# Reading the interface between a minibinder and a bacterial VOC family protein

The target was a bacterial protein of the VOC family, possibly a single domain of it.

Target sequence: MSSSVRFATTVIYVDDLVAAIEFYRQAAGLEPQFYDEAAGFAELGAEKRLALAAHRAGDLMMPGAYNQHGQRVSAVELAFYADDVPAAYHRAVAAGASPLTPPREMPWGQTVAYAQSPEGTILGFVTQMPEADGA

The starting design was a helical minibinder of 89 residues.

Starting sequence: QTENERVYDRLQREMRRIIFSNLSKKEKVRALRRLQRKLLKYFRKESERAERRARRYFDRFLRAFEKASDFSRKYLVPYFFDEIKEVLQ

The two are predicted to dock like this:
């Protein structure tokens, strides 16, 4: 069983999602291609998208671990797809990452796990949803 | 387990089956629309207000699901589950 991963995206966790969307539009010319106020999530840019998330999205995915002592553990997440999320998670921990939330299966079928790199970056591991090419 | 709890559990199972299938995005949206119709019949029996709330949440979810990348869908699904759970309370 492979512990390999594929880079998915970067997620920036922000205090004010609307303000952050406008900041990246003004600062870098990134246009929102997807924004869901209710879920607290946005995707900026055309081909390669930057993800922005409200704190509640972090709390949802990393319950009890995202917010520690009133502060998020990191503003930045590097997100990876893995075919075997437990294997990828344990590989990261064996290489020096600190556990945040252990592998668990979510009600919609994905497995997720989160660790923190030695420099403090959130490392997210998630099974990729299969999807046939559009026809 | 109440009937509402059984309906909620069935919704989760059916959405899981559709989302994790090797269907195209269009086919997934069509299957989720069929699931929506079944669920709304149940809510209509409860009240017209419950049906309207569930319809609004489902329509918003489907629009978001269609626009979001594969990665972002994981944030949409749990929020939608919570919204439907609220209607069932």
């Amino acid at each position: 069983m492979s512990s390999s991963v594929r880079f998915a995206t970067t997620v920036i966790y922000v205090d004010d999602l609307v303000a952050a969307i406008e900041f990246y539009r003004q600062a870098a010319g990134l246009e929102p291609q997807f924004y869901d106020e209710a879920a607290g999530f946005a995707e900026l840019g055309a081909e390669k998208r930057l993800a922005l998330a409200a704190h509640r999205a972090g709390d949802l995915m990393m319950p009890g671990a995202y917010n520690q002592h009133g502060q998020r553990v990191s503003a930045v997440e590097l997100a990876f797809y893995a075919d075997d999320v437990p294997a990828a998670y344990h590989r990261a921990v064996a290489a020096g990452a600190s556990p945040l939330t252990p592998p668990r299966e979510m009600p919609w079928g994905q497995t997720v796990a989160y660790a923190q790199s030695p420099e403090g970056t959130i490392l997210g591991f998630v099974t990729q949803m299969p999807e046939a090419d559009g026809a | 387990q109440t009937e509402n709890e059984r309906v909620y559990d069935r919704l989760q199972r059916e959405m899981r089956r559709i989302i994790f299938s090797n269907l195209s995005k269009k086919e997934k949206v069509r299957a989720l629309r069929r699931l929506q119709r079944k669920l709304l019949k149940y809510f209509r029996k409860e009240s017209e207000r419950a049906e309207r709330r569930a319809r609004r949440y489902f329509d918003r979810f489907l629009r978001a699901f269609e626009k979001a990348s594969d990665f972002s869908r994981k944030y949409l699904v749990p929020y939608f589950f919570d919204e439907i759970k609220e209607v069932l309370q």

The binder's fourth helix lay across the target's strands, reaching its helix at Leu60 and Met61 and its loop at Trp108. The binder's first two helices met that loop and the target's tail around Met129 to Ala132, while its third helix touched the target's Phe34. All structures and binding changes described here were predicted computationally, and none was confirmed by measurement.

## 1. R73K

The binder's Arg73, in helix 4, packed against the target's Met129 and formed a salt bridge with Glu131. With R73K, engagement with the target was predicted to be impaired.

Lysine kept the packing but missed the bridge. The binder's Asn22, Leu23 and Lys28 also lost polar links to the target's tail, and its Asp70 sat near the like-charged Glu131. Keeping the charge was apparently not enough.

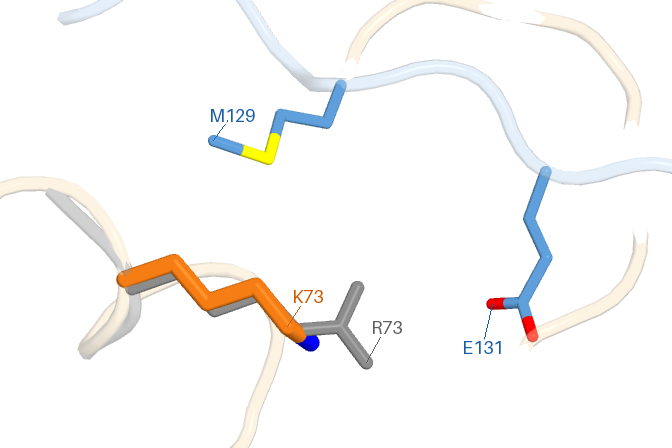
R73K beside the target's Met129 and Glu131, with the old side chain gray, the new one orange and target residues blue. Throughout, dashed lines are the polar contacts of just the one model drawn; the description keeps to bonds found in a majority of the models.

## 2. F71D

The binder's Phe71, in helix 4, rested on the target's Thr9, Val11, Phe41, Ala79 and Val126. Relative to the starting design, F71D seemed in the model to disfavor complex formation.

Aspartate kept a backbone hydrogen bond to the target's Tyr81 and touched Ala8 and Thr9, but abandoned the rest of the patch. Burying a small charged group among nonpolar side chains was probably costly.

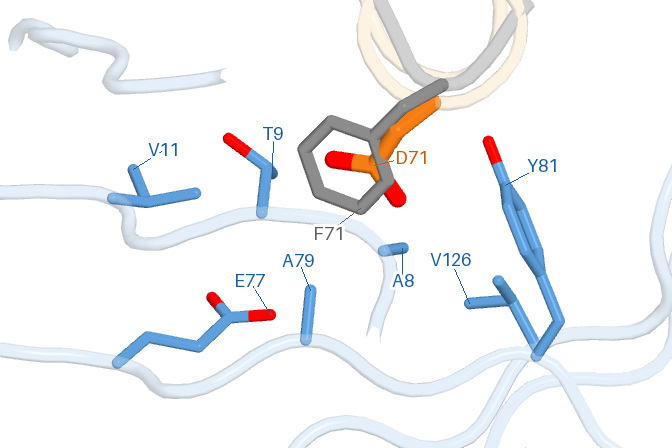
F71D among the target's Thr9, Val11, Ala79, Tyr81 and Val126.

## 3. K74E

The binder's Lys74, in helix 4, lay against the target's Met61 and Trp108 and hydrogen-bonded to Tyr114. K74E was predicted to make it a far poorer binder than the starting design.

Glutamate turned to the target's Gln110, giving up Trp108 and Tyr114. The target's acidic Glu77 was nearby, so the site probably suited a long, positive side chain much better than a negative one.

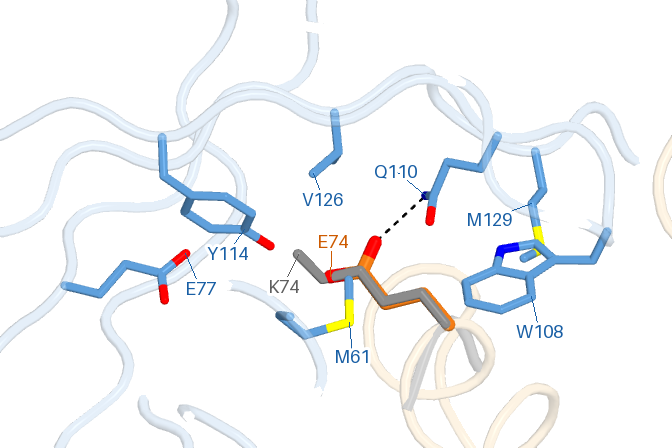
K74E with the target's Met61, Glu77, Trp108, Gln110 and Tyr114.

## 4. Q12Y+S72Y

The binder's Gln12, in helix 1, grazed the target's Pro107. Its Ser72, in helix 4, packed on the target's Phe41 and Glu43 and hydrogen-bonded to the latter. Per the model, Q12Y+S72Y probably lowered affinity sharply.

The new Tyr12 hydrogen-bonded to the backbone of the target's Pro107 and Trp108. The new Tyr72 packed on the target's Phe34 and Phe41 but lost Glu43. A bulky ring replacing a small polar anchor is a plausible cause, although neither mutation was tried alone.

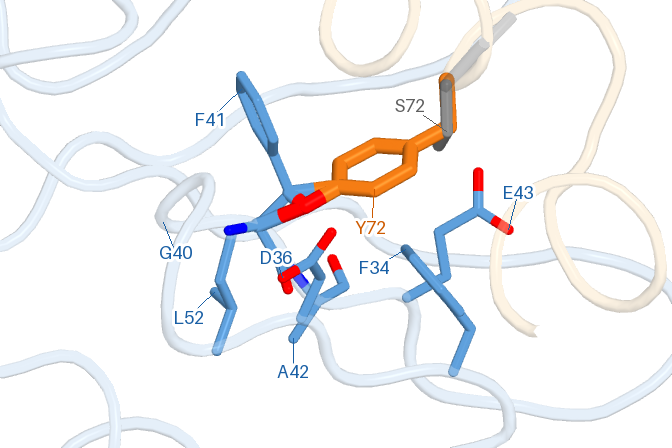
S72Y near the target's Phe34, Phe41 and Glu43.

## 5. R60I

The binder's Arg60, in helix 3, only brushed the target's Ala38. Following R60I, the binder was expected to bind far less tightly.

Isoleucine made no lasting contact with the target, and the binder's Lys28 lost its salt bridge to Glu131. These changes do not readily explain so large an effect.

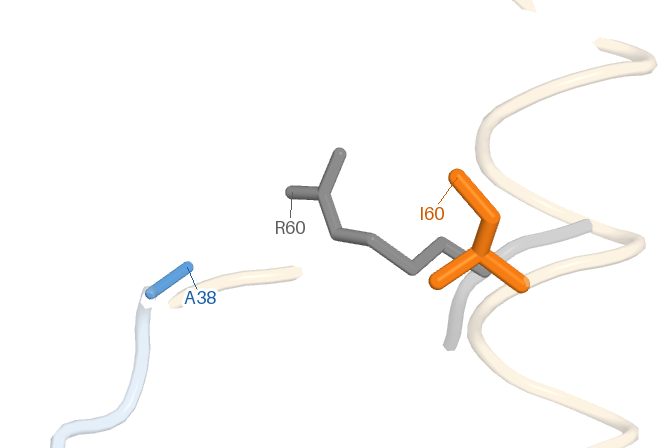
R60I beside the target's Ala38.

## 6. R60N+F81Q

This trial changed the binder's Arg60 again, at the edge of the target's Ala38, along with its Phe81, which packed from helix 4 onto the target's Pro107 and Trp108. The pair was predicted to hurt binding.

Asparagine found no stable partner, glutamine barely reached Pro107, and the binder's Lys28 again lost its bridge. Removing aromatic packing on Trp108 may have mattered, but the previous trial made position 60 a suspect too.

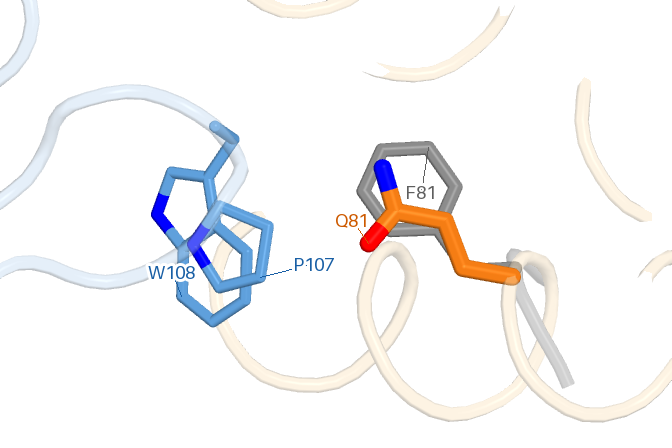
F81Q next to the target's Pro107 and Trp108.

## 7. R73V

This trial returned to the binder's Arg73 and its contacts with the target's Met129 and Glu131. With R73V, predicted engagement was roughly preserved, and the starting design remained the best design so far.

Valine lost both contacts but packed on the target's Trp108, while the binder's Asn22 shifted from the target's Ala132 to Asp133. The salt bridge thus looked dispensable when other contacts replaced it, which had not happened with lysine.

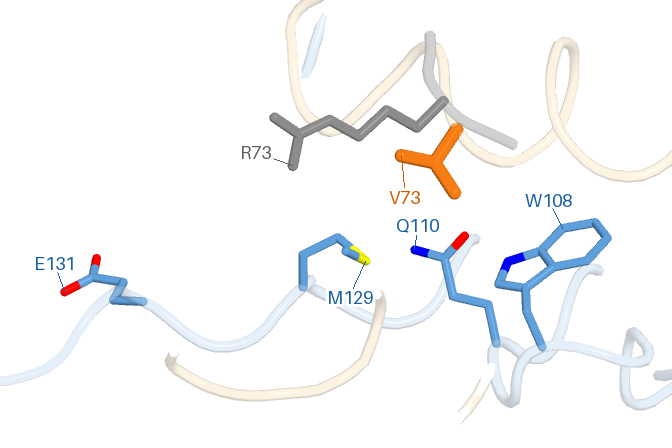
R73V with the target's Trp108, Met129 and Glu131.

## 8. K25R+D70R

The binder's Lys25, in helix 2, lightly touched the target's Glu131 and Ala132. Its Asp70, in helix 4, hydrogen-bonded to the target's Tyr81. Relative to the starting design, K25R+D70R seemed in the model to favor complex formation, and both mutations were carried forward.

The new Arg25 formed a salt bridge with the target's Glu131. The new Arg70 packed along the target's Gln128 and Glu131 and hydrogen-bonded to the Met129 backbone. More positive charge beside this acidic tail probably helped, though the credit cannot be divided between the mutations.

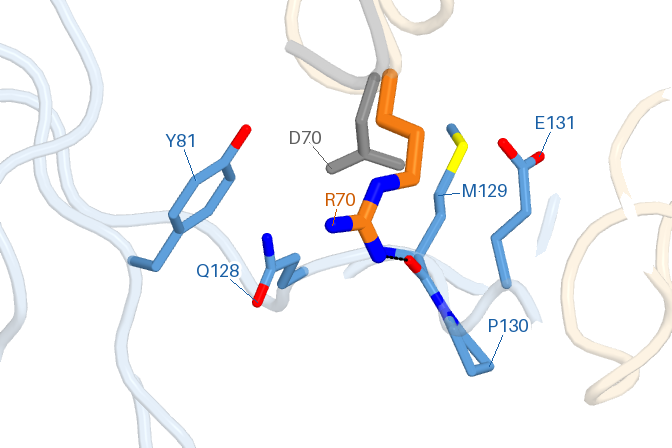
D70R with the target's Tyr81, Gln128, Met129 and Glu131.

## 9. K28V+K67M

The binder's Lys28, in helix 2, bridged to the target's Glu131 and hydrogen-bonded to the Pro130 backbone. Its Lys67, in helix 3, lay on the target's Phe34. Against the best design so far, K28V+K67M was predicted to leave it a poorer binder.

Methionine still packed on Phe34, whereas valine lost steady contact with the target. Losing the polar hold on the tail is the likelier explanation, but it was not isolated.

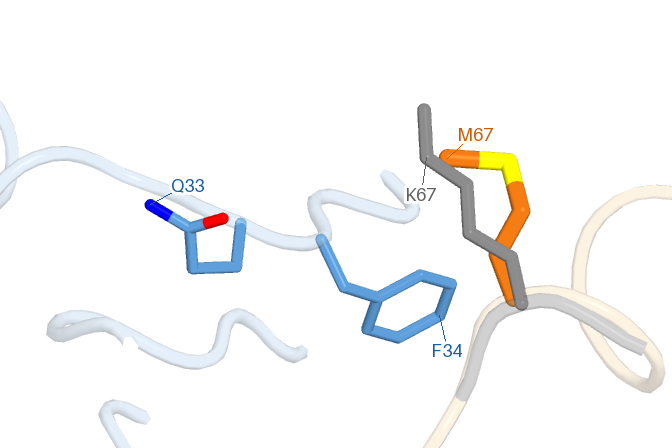
K67M beside the target's Gln33 and Phe34.

## 10. Q12R

The binder's Gln12 made only glancing contact with the target's Pro107. Per the model, Q12R probably lowered affinity.

Arginine touched Pro107 just as lightly and gained no partner for its charge. The contacts offer no clear reason for the decline.

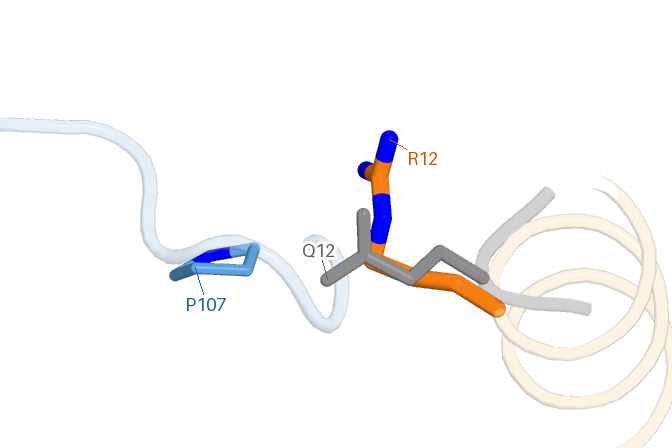
Q12R near the target's Pro107.

## 11. F20M

The binder's Phe20, in helix 1, packed on the target's Gly109, Gln110, Met129 and Pro130. Following F20M, the binder was expected to bind more tightly, and this became the best design so far.

Methionine kept these contacts except Met129. Elsewhere, the binder's Phe71 regained a backbone hydrogen bond to the target's Tyr81, lost in trial 8, and its Tyr75 bonded to the target's Tyr13. A flexible side chain may have fitted between the loop and tail more easily than a rigid ring, letting helix 4 settle.

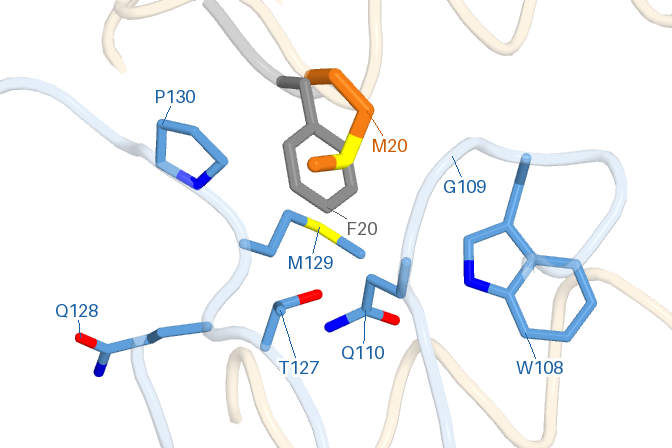
F20M among the target's Gly109, Gln110, Met129 and Pro130.

## 12. S69T

The binder's Ser69, in the loop before helix 4, hydrogen-bonded to the target's Glu43 through both backbone and side chain. S69T was predicted to hurt binding badly.

The model could not place this variant with confidence, so its contacts are unknown. Threonine keeps the hydroxyl but adds a methyl branch, which may have crowded a closely fitted turn.

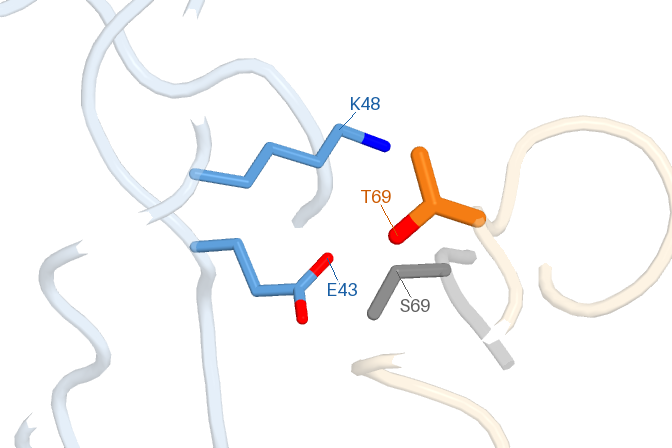
S69T with the target's Glu43 and Lys48.

## 13. L23V

The binder's Leu23, in the loop after helix 1, shared a backbone-to-backbone hydrogen bond with the target's Ala132. With L23V, engagement was predicted to be about preserved, and the mutation was not kept.

Valine made the same bond. Because that contact used the main chain, the side chain's identity probably mattered little.

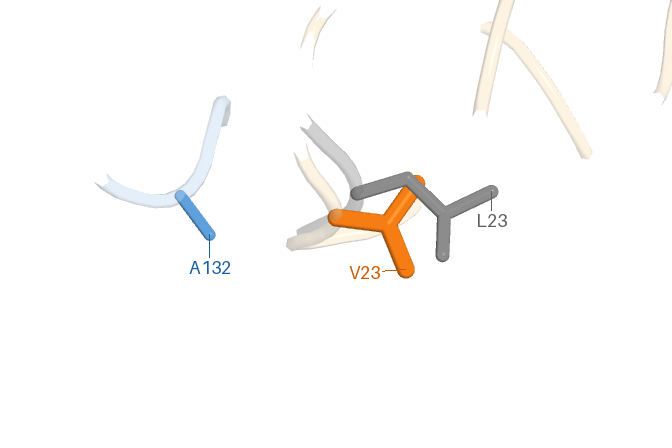
L23V beside the target's Ala132.

## 14. A68V

The binder's Ala68, in the loop before helix 4, packed on the target's Phe34. In the model, A68V seemed to leave complex formation largely unaffected, so alanine stayed.

Valine reached the target's Phe41 as well, but contacts elsewhere shuffled: the binder's Met20, for example, gained the target's Met129 and lost Gln110. There appeared to be room for a larger group without a net benefit.

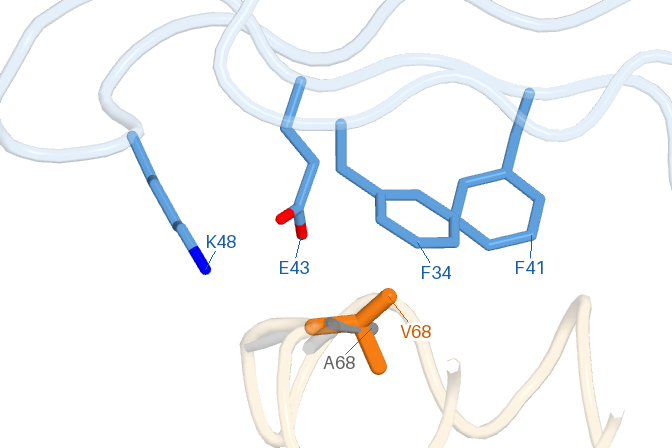
A68V near the target's Phe34 and Phe41.

## 15. P78A

The binder's Pro78, within helix 4, packed on the target's Leu60 and Trp108. Against the best design so far, P78A was predicted to make it a better binder, and the mutation was carried forward.

Alanine retained both contacts. The binder's Lys74 also reached the target's Val126, and its Ala64 reached the target's Asp36. Proline cannot donate a backbone hydrogen bond, so alanine may have allowed a more regular, better-seated helix.

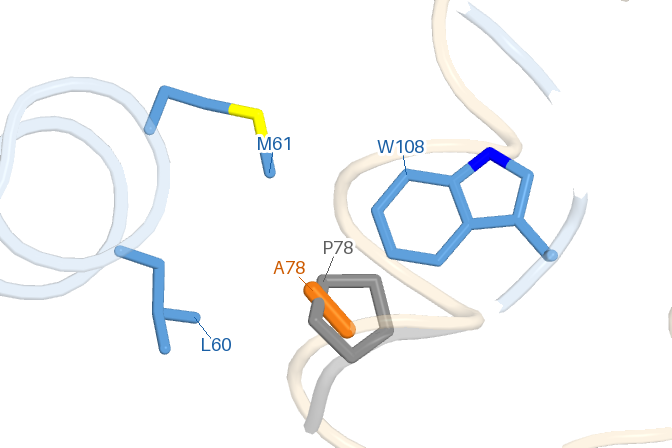
P78A with the target's Leu60, Met61 and Trp108.

## 16. R16K+K67R

The binder's Arg16, in helix 1, formed a salt bridge with the target's Glu105 and packed on Trp108 and Gly109. Its Lys67 lay on the target's Phe34. Per the model, R16K+K67R probably did little to affinity, and neither was kept.

The new Lys16 preserved the bridge and the packing on Trp108 and Gly109, while the new Arg67 still covered Phe34. Each seemed to do the job of the residue it replaced.

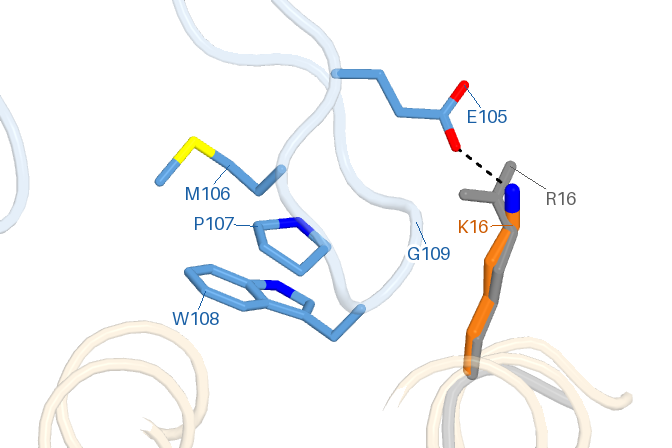
R16K with the target's Glu105, Trp108 and Gly109.

## 17. K67R

Here the binder's Lys67, resting on the target's Phe34, was changed alone. Following K67R, the binder was expected to bind about as tightly as the best design so far, which stayed in place.

Arginine packed on Phe34 as lysine had. This suggested that the previous trial had involved two roughly neutral mutations rather than opposing effects.

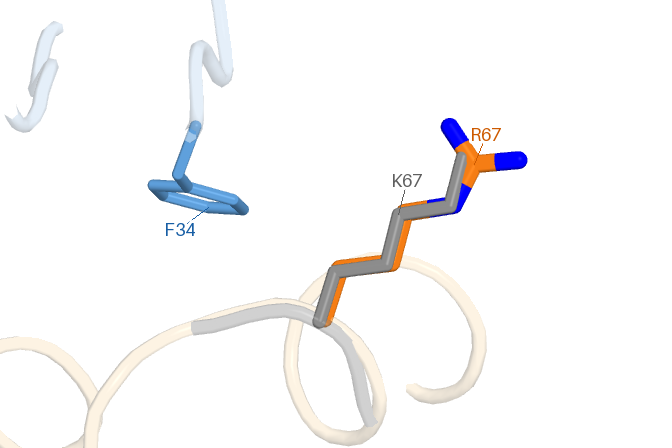
K67R beside the target's Phe34.

## The best design and what the target wants

The overall best design carried F20M+K25R+D70R+P78A. It was predicted to bind far better than the starting design, with a confidently modelled interface.

Final sequence: QTENERVYDRLQREMRRIIMSNLSRKEKVRALRRLQRKLLKYFRKESERAERRARRYFDRFLRAFEKASRFSRKYLVAYFFDEIKEVLQ

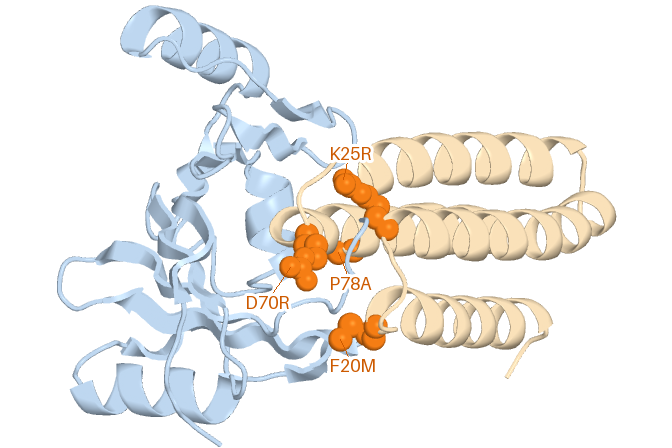
The final complex, with the target pale blue, the binder pale orange and side chains that differ from the start as orange spheres.

The predictions favored a binder anchored by helix 4. That meant a large nonpolar side chain at Phe71 for the target's strands, a long positive one at Lys74 beside the target's Trp108 and Tyr114, and alanine over proline at binder position 78. Small hydroxyl side chains at the binder's Ser69 and Ser72 held the target's Glu43, and its Phe81 covered Trp108, though positions 72 and 81 were only changed in pairs.

Around the target's tail, the predictions favored flexible methionine at binder position 20 and positive residues near the target's Glu131: the binder's Lys28, Arg70 and Arg25. The arginines arrived together, and Arg25 made no steady contact in the final model. Arginine or valine served at binder position 73, either arginine or lysine at 16 and 67, and valine was tolerated at 23 and 68.

The predictions argued against acidic residues at binder positions 71 and 74, branching at 69 and lysine at 73. They also favored leaving the binder's Gln12 and Arg60 alone, since every variant that changed either was predicted to bind less well despite their light contacts.